# Fitting a nanobody to a phage tail terminator family protein

How can a binder grip a helical surface crowded with glutamates? Their carboxylates are costly to take out of water without polar partners, while their carbon stems and the nonpolar residues nearby offer room for packing. This site on our target, a phage tail terminator family protein from Clostridium, poses that problem.

Target sequence: MTISEMISAITRKIKDKYPEVTVYKDKVKQGFKTPCFFVTCLNAEQNKVGRDKYDREYLFNVRFHMKEPDRVELLVKGEELQELLQEVRKDKELLRGKELKYEIVDDILQFFASYKQGFIKVEDRGPLMESLDIREGVN

Starting nanobody: QVQLQESGGGLVQPGGSLRLSCAASGTVSLSHIAGWYRQAPGKERELVASILTSGTPVYAESVEGRFTISRDNVKNTLYLQMNSLKPEDTAMYYCRDSRTNSWGQGTQVTVSS

Modelled complex:
């Protein structure tokens, strides 16, 4: 599942639960409607977990803006997002959320979730570069 | 789906108390995130109190210290104990279940001398 597919899956879940709230995927230069959500990918990490096996982890941020901010309503929304975004689905692929958390910063709900996906990477060895040079053999 | 039925509203004098109940029925239990909202005439619906995932209650500033939210998991019922009622607490009170995004029909609370 690509970053774009994950953003779309997260957005769909939010739109299905909150059909009256606008969801933005990109930066808005001028004015945005409230209430609204923004869905963005903050970073991606890749870790080797075996010989040809890798885990890729994506960190997503969901921001929620109210027209008239209310701290308690933002807390409830954060709790709701933790339940809603526990899983992300595309076709037959299911990714479980990790380290779901939220905080309220400057009257904006900031929600975070990580999703991990495993890959098997088949190595294709091309011509060796100067990493060989050398003196010694290849590696 | 969950079906929600509020009860316990009525007419009460300032300083009085009422206890609202929200009975959940249907094929599923009331979710762990559930709360009370209210709507006064000409105003938008607002959150009064909710129970969060941890079981921690949260309250609107205007009712904190006077209202207490609780739930009975055996009876599948959410409660709102309202003490020291004021005229500005007059509204239709609604129960909401977060998981199903379900609302009850409401119960009227009127605080008047």

All structures and outcomes here are computed predictions about the interface, not measurements. Numbering runs sequentially along each chain, without an antibody scheme, and residues belong to the binder unless labelled as the target's.

At the start, framework L47 and CDR2's V58 rest against target V72. I33 in CDR1 and L52 and T53 in CDR2 gather around target E79. In CDR3, R96 forms a salt bridge with target E80. Each mutant is made from the running best, initially this design, and compared with it.

## 1. Positions 98 and 101

Problem: If we change S to I at position 98 and N to I at position 101, does the predicted hold differ?

Solution: Yes, it weakens greatly. S98 hydrogen-bonds to target E80 and, through backbone, to target K17, which N101 only grazes. The mutant has no reliable placement. Losing the hydroxyl may matter, but the edits are not separated.

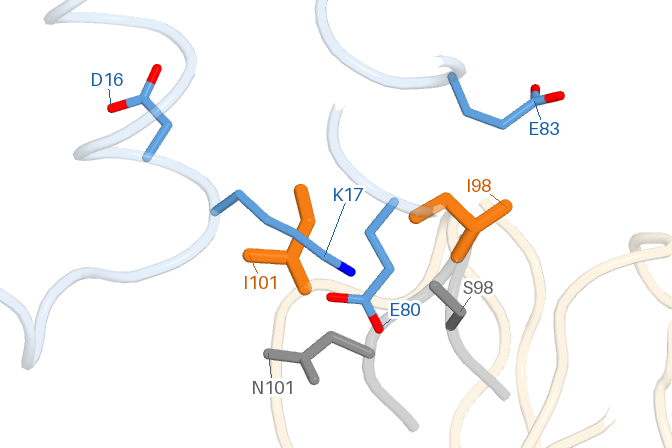
S to I at position 98 and N to I at position 101, with old side chains gray, new ones orange, and target D16, K17, E80 and E83 blue. These views use one predicted model apiece and draw its polar contacts as dashes; some don't hold up in repeat predictions, and the text doesn't count them.

## 2. Position 50

Problem: With S to N at position 50, should we expect improvement?

Solution: No, expect no meaningful change. Serine skims target V76 and the larger asparagine rests against it, perhaps gaining little because an amide is a poor partner for valine. S50 stays.

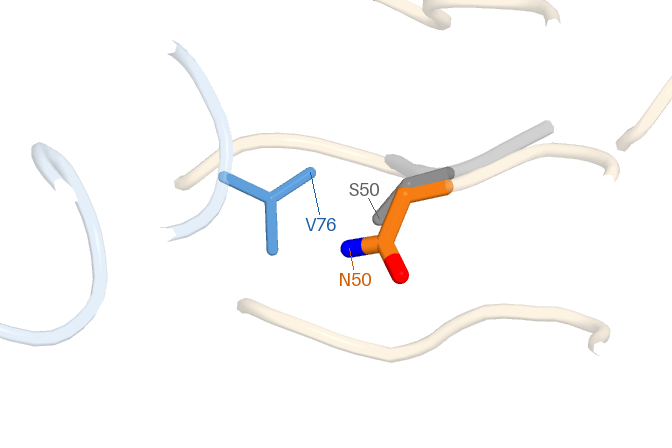
S to N at position 50, beside target V76.

## 3. Positions 33 and 98

Problem: Which way do I to L at position 33 and S to E at position 98 shift predicted affinity?

Solution: Sharply downward. I33 lies against target E79 and S98 bonds to target E80, but the mutant cannot be placed with confidence. Repulsion between the new glutamate and target E80 is plausible, though leucine may contribute.

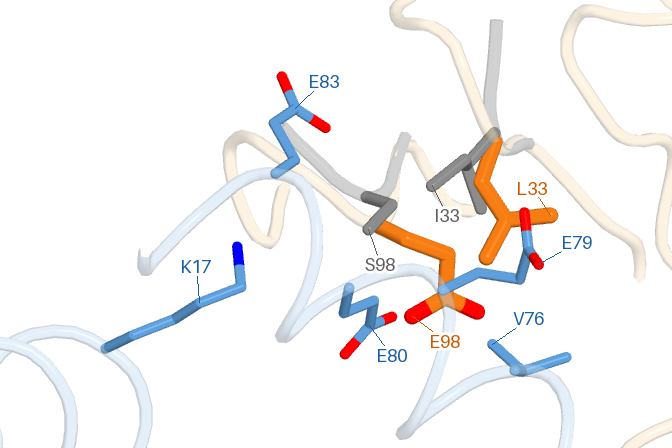
I to L at position 33 and S to E at position 98, overlaid on the earlier pose with target K17, V76, E79, E80 and E83.

## 4. Positions 52 and 53

Problem: Do L to Y at position 52 and T to Y at position 53 raise, lower or preserve predicted binding?

Solution: They lower it greatly. L52 nestles against target V76 and E79, and T53 hydrogen-bonds to that glutamate. With two tyrosines no convincing complex emerges, suggesting that at least one ring is too bulky.

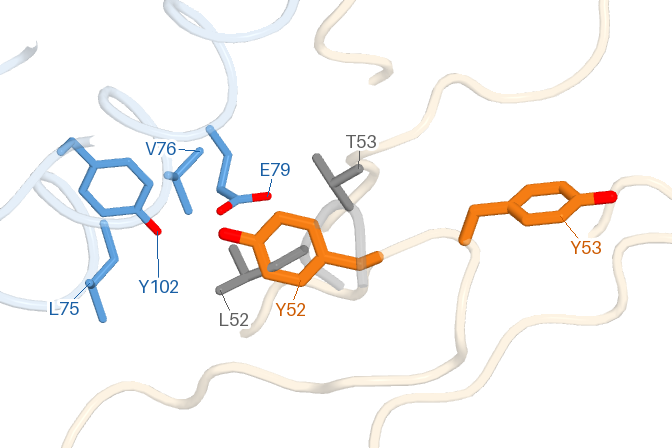
L to Y at position 52 and T to Y at position 53, overlaid on the earlier pose with target L75, V76, E79 and Y102.

## 5. Position 58

Problem: Does swapping V to M at position 58 alter the modelled grip?

Solution: Yes, it loosens badly. Valine sits against target V72, whereas methionine leaves the binder's position uncertain. Both are nonpolar, so valine's short, branched shape probably matters.

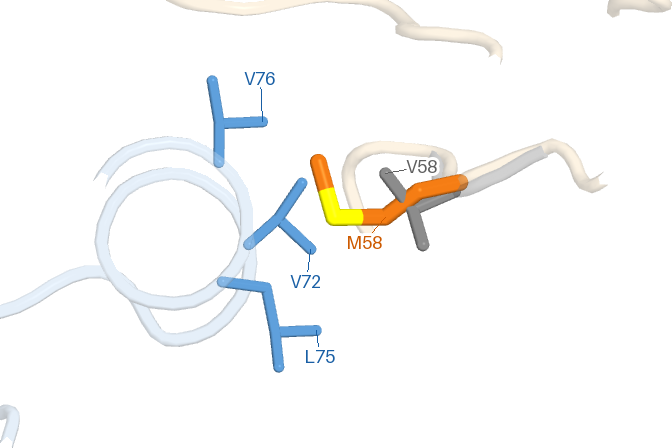
V to M at position 58, overlaid on the earlier pose with target V72, L75 and V76.

## 6. Positions 33 and 98

Problem: Should we expect a gain from I to V at position 33 with S to E at position 98?

Solution: No, expect a steep decline. No dependable arrangement replaces I33's contact with target E79 or S98's bonds to target K17 and E80. Mutant 3 shares the glutamate, which adds suspicion without isolating it.

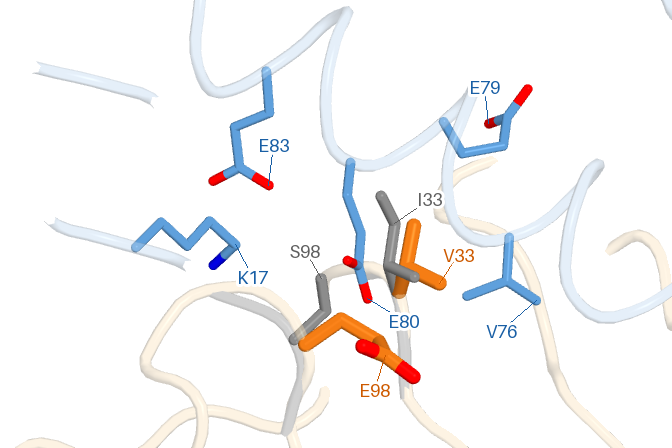
I to V at position 33 and S to E at position 98, overlaid on the earlier pose with target K17, V76, E79, E80 and E83.

## 7. Position 99

Problem: In which direction does R to P at position 99 move predicted affinity?

Solution: Upward, and this becomes the running best. Arginine leans on target E83, while proline only brushes target K17 and E83. Elsewhere, I33 gains target E83, L52 gains target L75, and T53 trades its hydrogen bonding from target E79 to E83. Proline restricts the backbone, so it may help by reshaping CDR3 and reseating the binder.

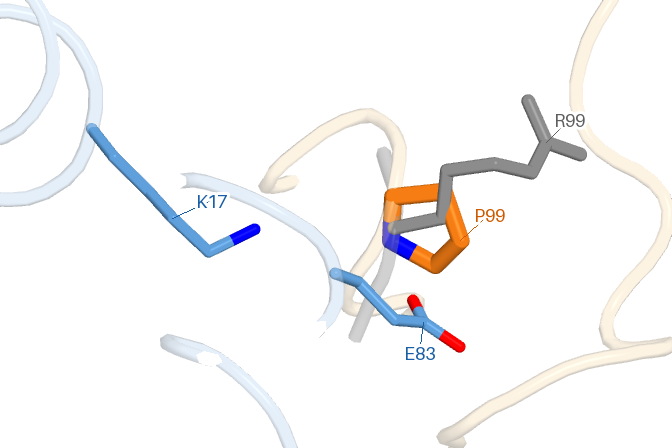
R to P at position 99, near target K17 and E83.

## 8. Position 53

Problem: Does T to S at position 53 raise, lower or preserve computed binding?

Solution: It lowers it severely. T53 now hydrogen-bonds to target E83, and serine gives no trustworthy placement despite keeping a hydroxyl. Threonine's methyl may steady this particular arrangement, but the contacts do not explain so large a loss.

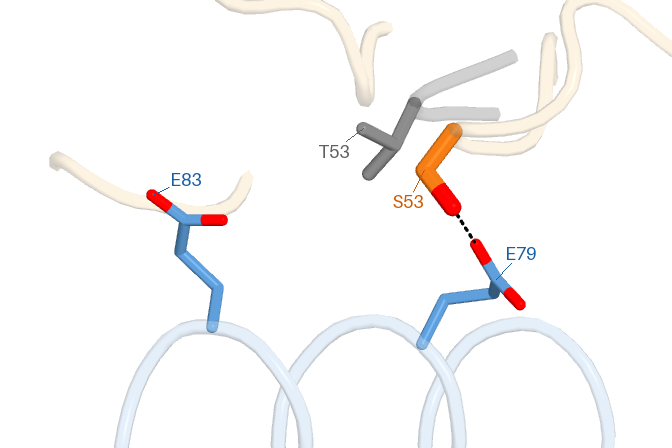
T to S at position 53, near target E79 and E83.

## 9. Position 50

Problem: With S to P at position 50, is the binder predicted to hold on differently?

Solution: Yes, far less well. Serine's faint touch on target V76 gives way to an unresolved complex. So little contact is at stake that a change in backbone shape seems a likelier cause.

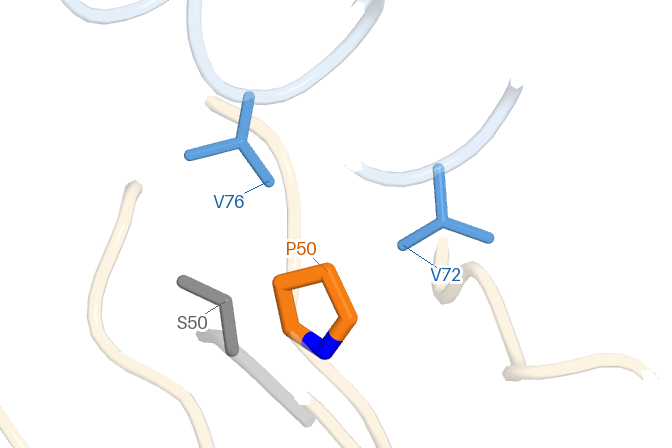
S to P at position 50, near target V72 and V76.

## 10. Position 99

Problem: If we introduce P to Y at position 99, should the binder improve?

Solution: No, expect a decline. Tyrosine skims target K17 and E83 just as proline does, and H32 even gains a hydrogen bond to target E83. These contacts leave the loss unexplained, though proline's rigidity may be missed.

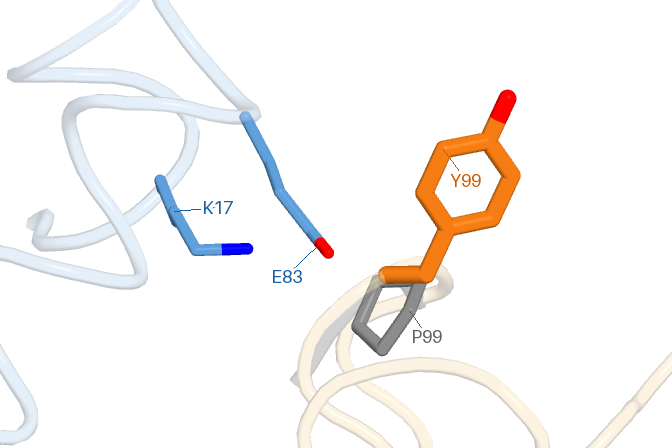
P to Y at position 99, near target K17 and E83.

## 11. Positions 58 and 98

Problem: Which way does predicted affinity go with V to Q at position 58 and S to N at position 98?

Solution: Far downward. V58 meets target V72 and S98 bonds to target K17 and E80, but the mutant finds no clear seat. Like methionine, glutamine may be too long for position 58, although either edit could be responsible.

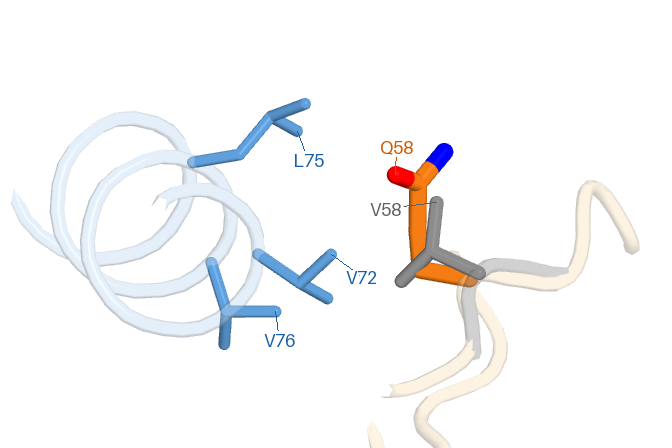
V to Q at position 58, overlaid on the earlier pose with target V72, L75 and V76.

## 12. Positions 31 and 98

Problem: Do S to N at position 31 and S to N at position 98 strengthen, weaken or preserve modelled binding?

Solution: They weaken it greatly, leaving no credible complex. S31 has no lasting contact, whereas S98 bonds to target K17 and E80. That points tentatively to asparagine fitting poorly at position 98 in this setting.

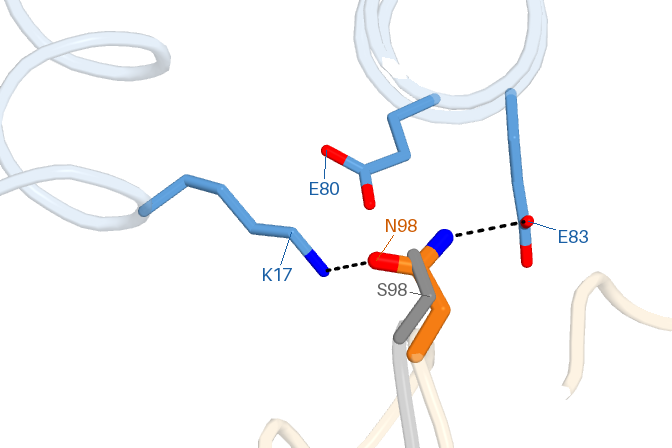
S to N at position 98, near target K17, E80 and E83.

## 13. Positions 50 and 98

Problem: If we combine S to P at position 50 with S to N at position 98, does the predicted hold change?

Solution: Yes, it tightens, and both edits enter the running best. Where serine only grazes target V76, P50 presses its nonpolar ring against target V72 and V76. N98 keeps the hydrogen bond to target E80 and the backbone bond to target K17, losing serine's other bond to that lysine.

Elsewhere, H32 meets target E83, I33 moves from target E83 to V76, and T53 regains its backbone bond to target E79. L47 loses its backbone bond to target E73, and L52 leaves target L75. Since P50 alone fares badly in mutant 9, its effect depends on position 98, perhaps because the pair seats the binder differently.

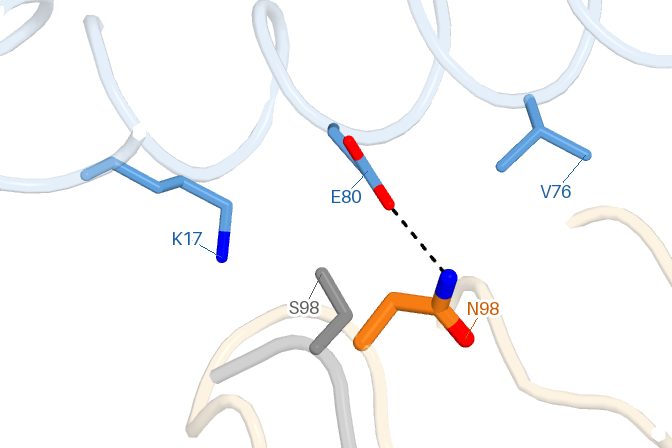
S to N at position 98, near target K17, V76 and E80.

## 14. Position 53

Problem: On this running best, should we expect T to S at position 53 to help?

Solution: No, expect about the same result. Both residues make backbone and side-chain hydrogen bonds with target E79. The methyl seems dispensable here, unlike in mutant 8, where threonine's partner is target E83. T53 stays.

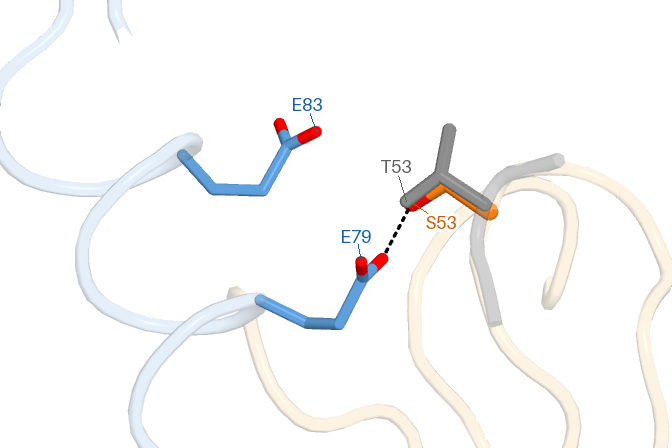
T to S at position 53, beside target E79 and E83.

## 15. Position 99

Problem: In which direction does P to R at position 99 shift computed affinity?

Solution: Steeply downward. Proline now rests on target E83, and restoring arginine leaves the docking uncertain despite its complementary charge. Arginine is accommodated in the starting design, so the present arrangement may rely more on proline's constraint.

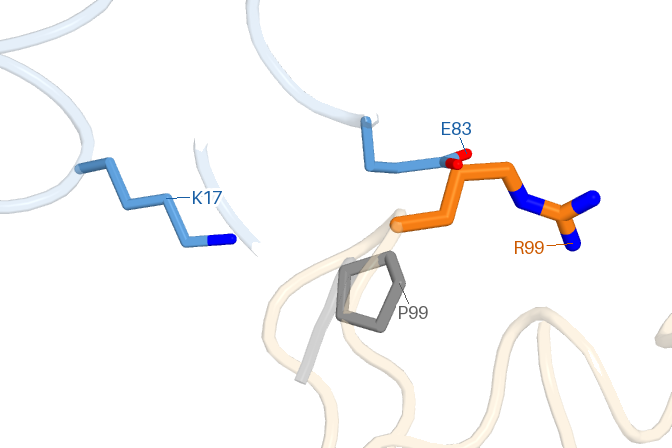
P to R at position 99, near target K17 and E83.

## 16. Positions 31 and 32

Problem: Do S to N at position 31 and H to K at position 32 raise, lower or preserve predicted binding?

Solution: They raise it, and both join the running best. Position 31 makes no stable contact before or after. K32 lies against target E83 as histidine does, but without the hydrogen bond. Lysine's positive charge plausibly suits this acidic patch, though neither edit is tested alone.

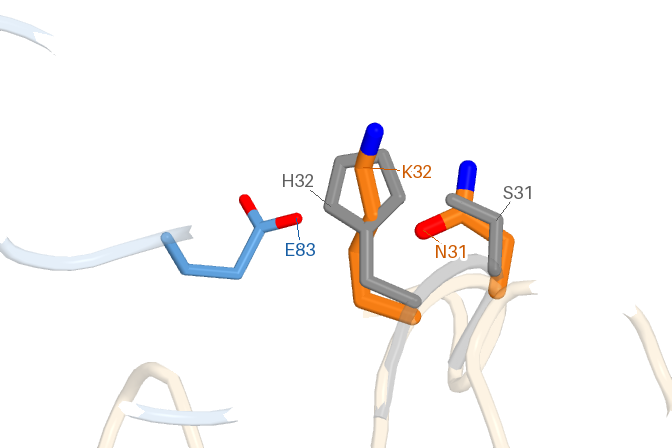
S to N at position 31 and H to K at position 32, with target E83.

## 17. Positions 50 and 98

Problem: Does the modelled grip change with P to Q at position 50 and N to H at position 98?

Solution: Yes, it becomes much weaker. P50 covers target V72 and V76 and N98 links target K17 and E80, but their replacements yield no well-defined complex. Either larger side chain could upset the pair's fit.

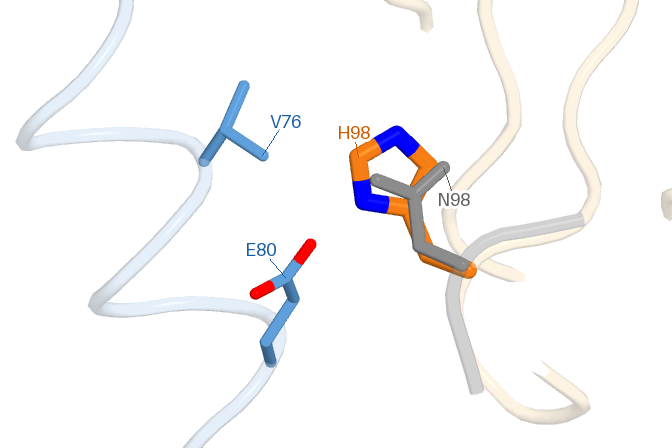
N to H at position 98, overlaid on the earlier pose with target V76 and E80.

## What this target wants

The best design overall is mutant 16, predicted to be far better than the start. It carries N31, K32, P50, N98 and P99.

Final sequence: QVQLQESGGGLVQPGGSLRLSCAASGTVSLNKIAGWYRQAPGKERELVAPILTSGTPVYAESVEGRFTISRDNVKNTLYLQMNSLKPEDTAMYYCRDNPTNSWGQGTQVTVSS

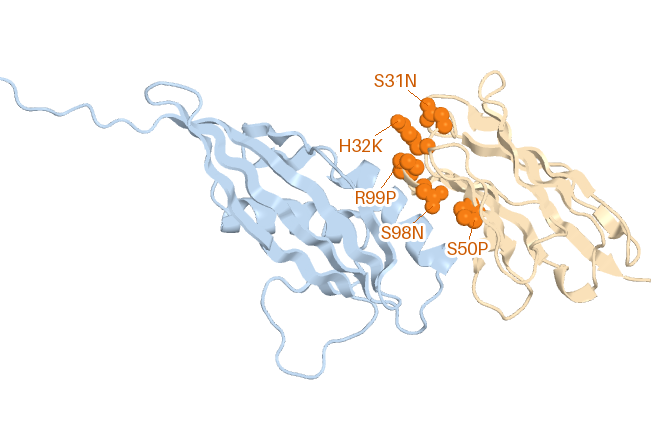
The final complex, with the target pale blue, the binder pale orange and side chains that differ from the start as orange spheres.

The predictions favor closely fitting nonpolar side chains over target V72, L75 and V76, supplied by I33, L47, P50 and V58. They favor polar partners for the glutamates: a small hydroxyl side chain at position 53 for target E79, with L52 packed alongside, and R96 and N98 for target E80. Near target K17 and E83, they prefer proline at position 99 to arginine or tyrosine. K32, against target E83, is favored together with N31.

They disfavor longer side chains at position 58, paired tyrosines at 52 and 53, and mutants with isoleucine, glutamate or histidine at 98, although those three always come with another edit. They also favor keeping P50 and N98 together, a reminder that an edit's predicted value depends on the sequence around it.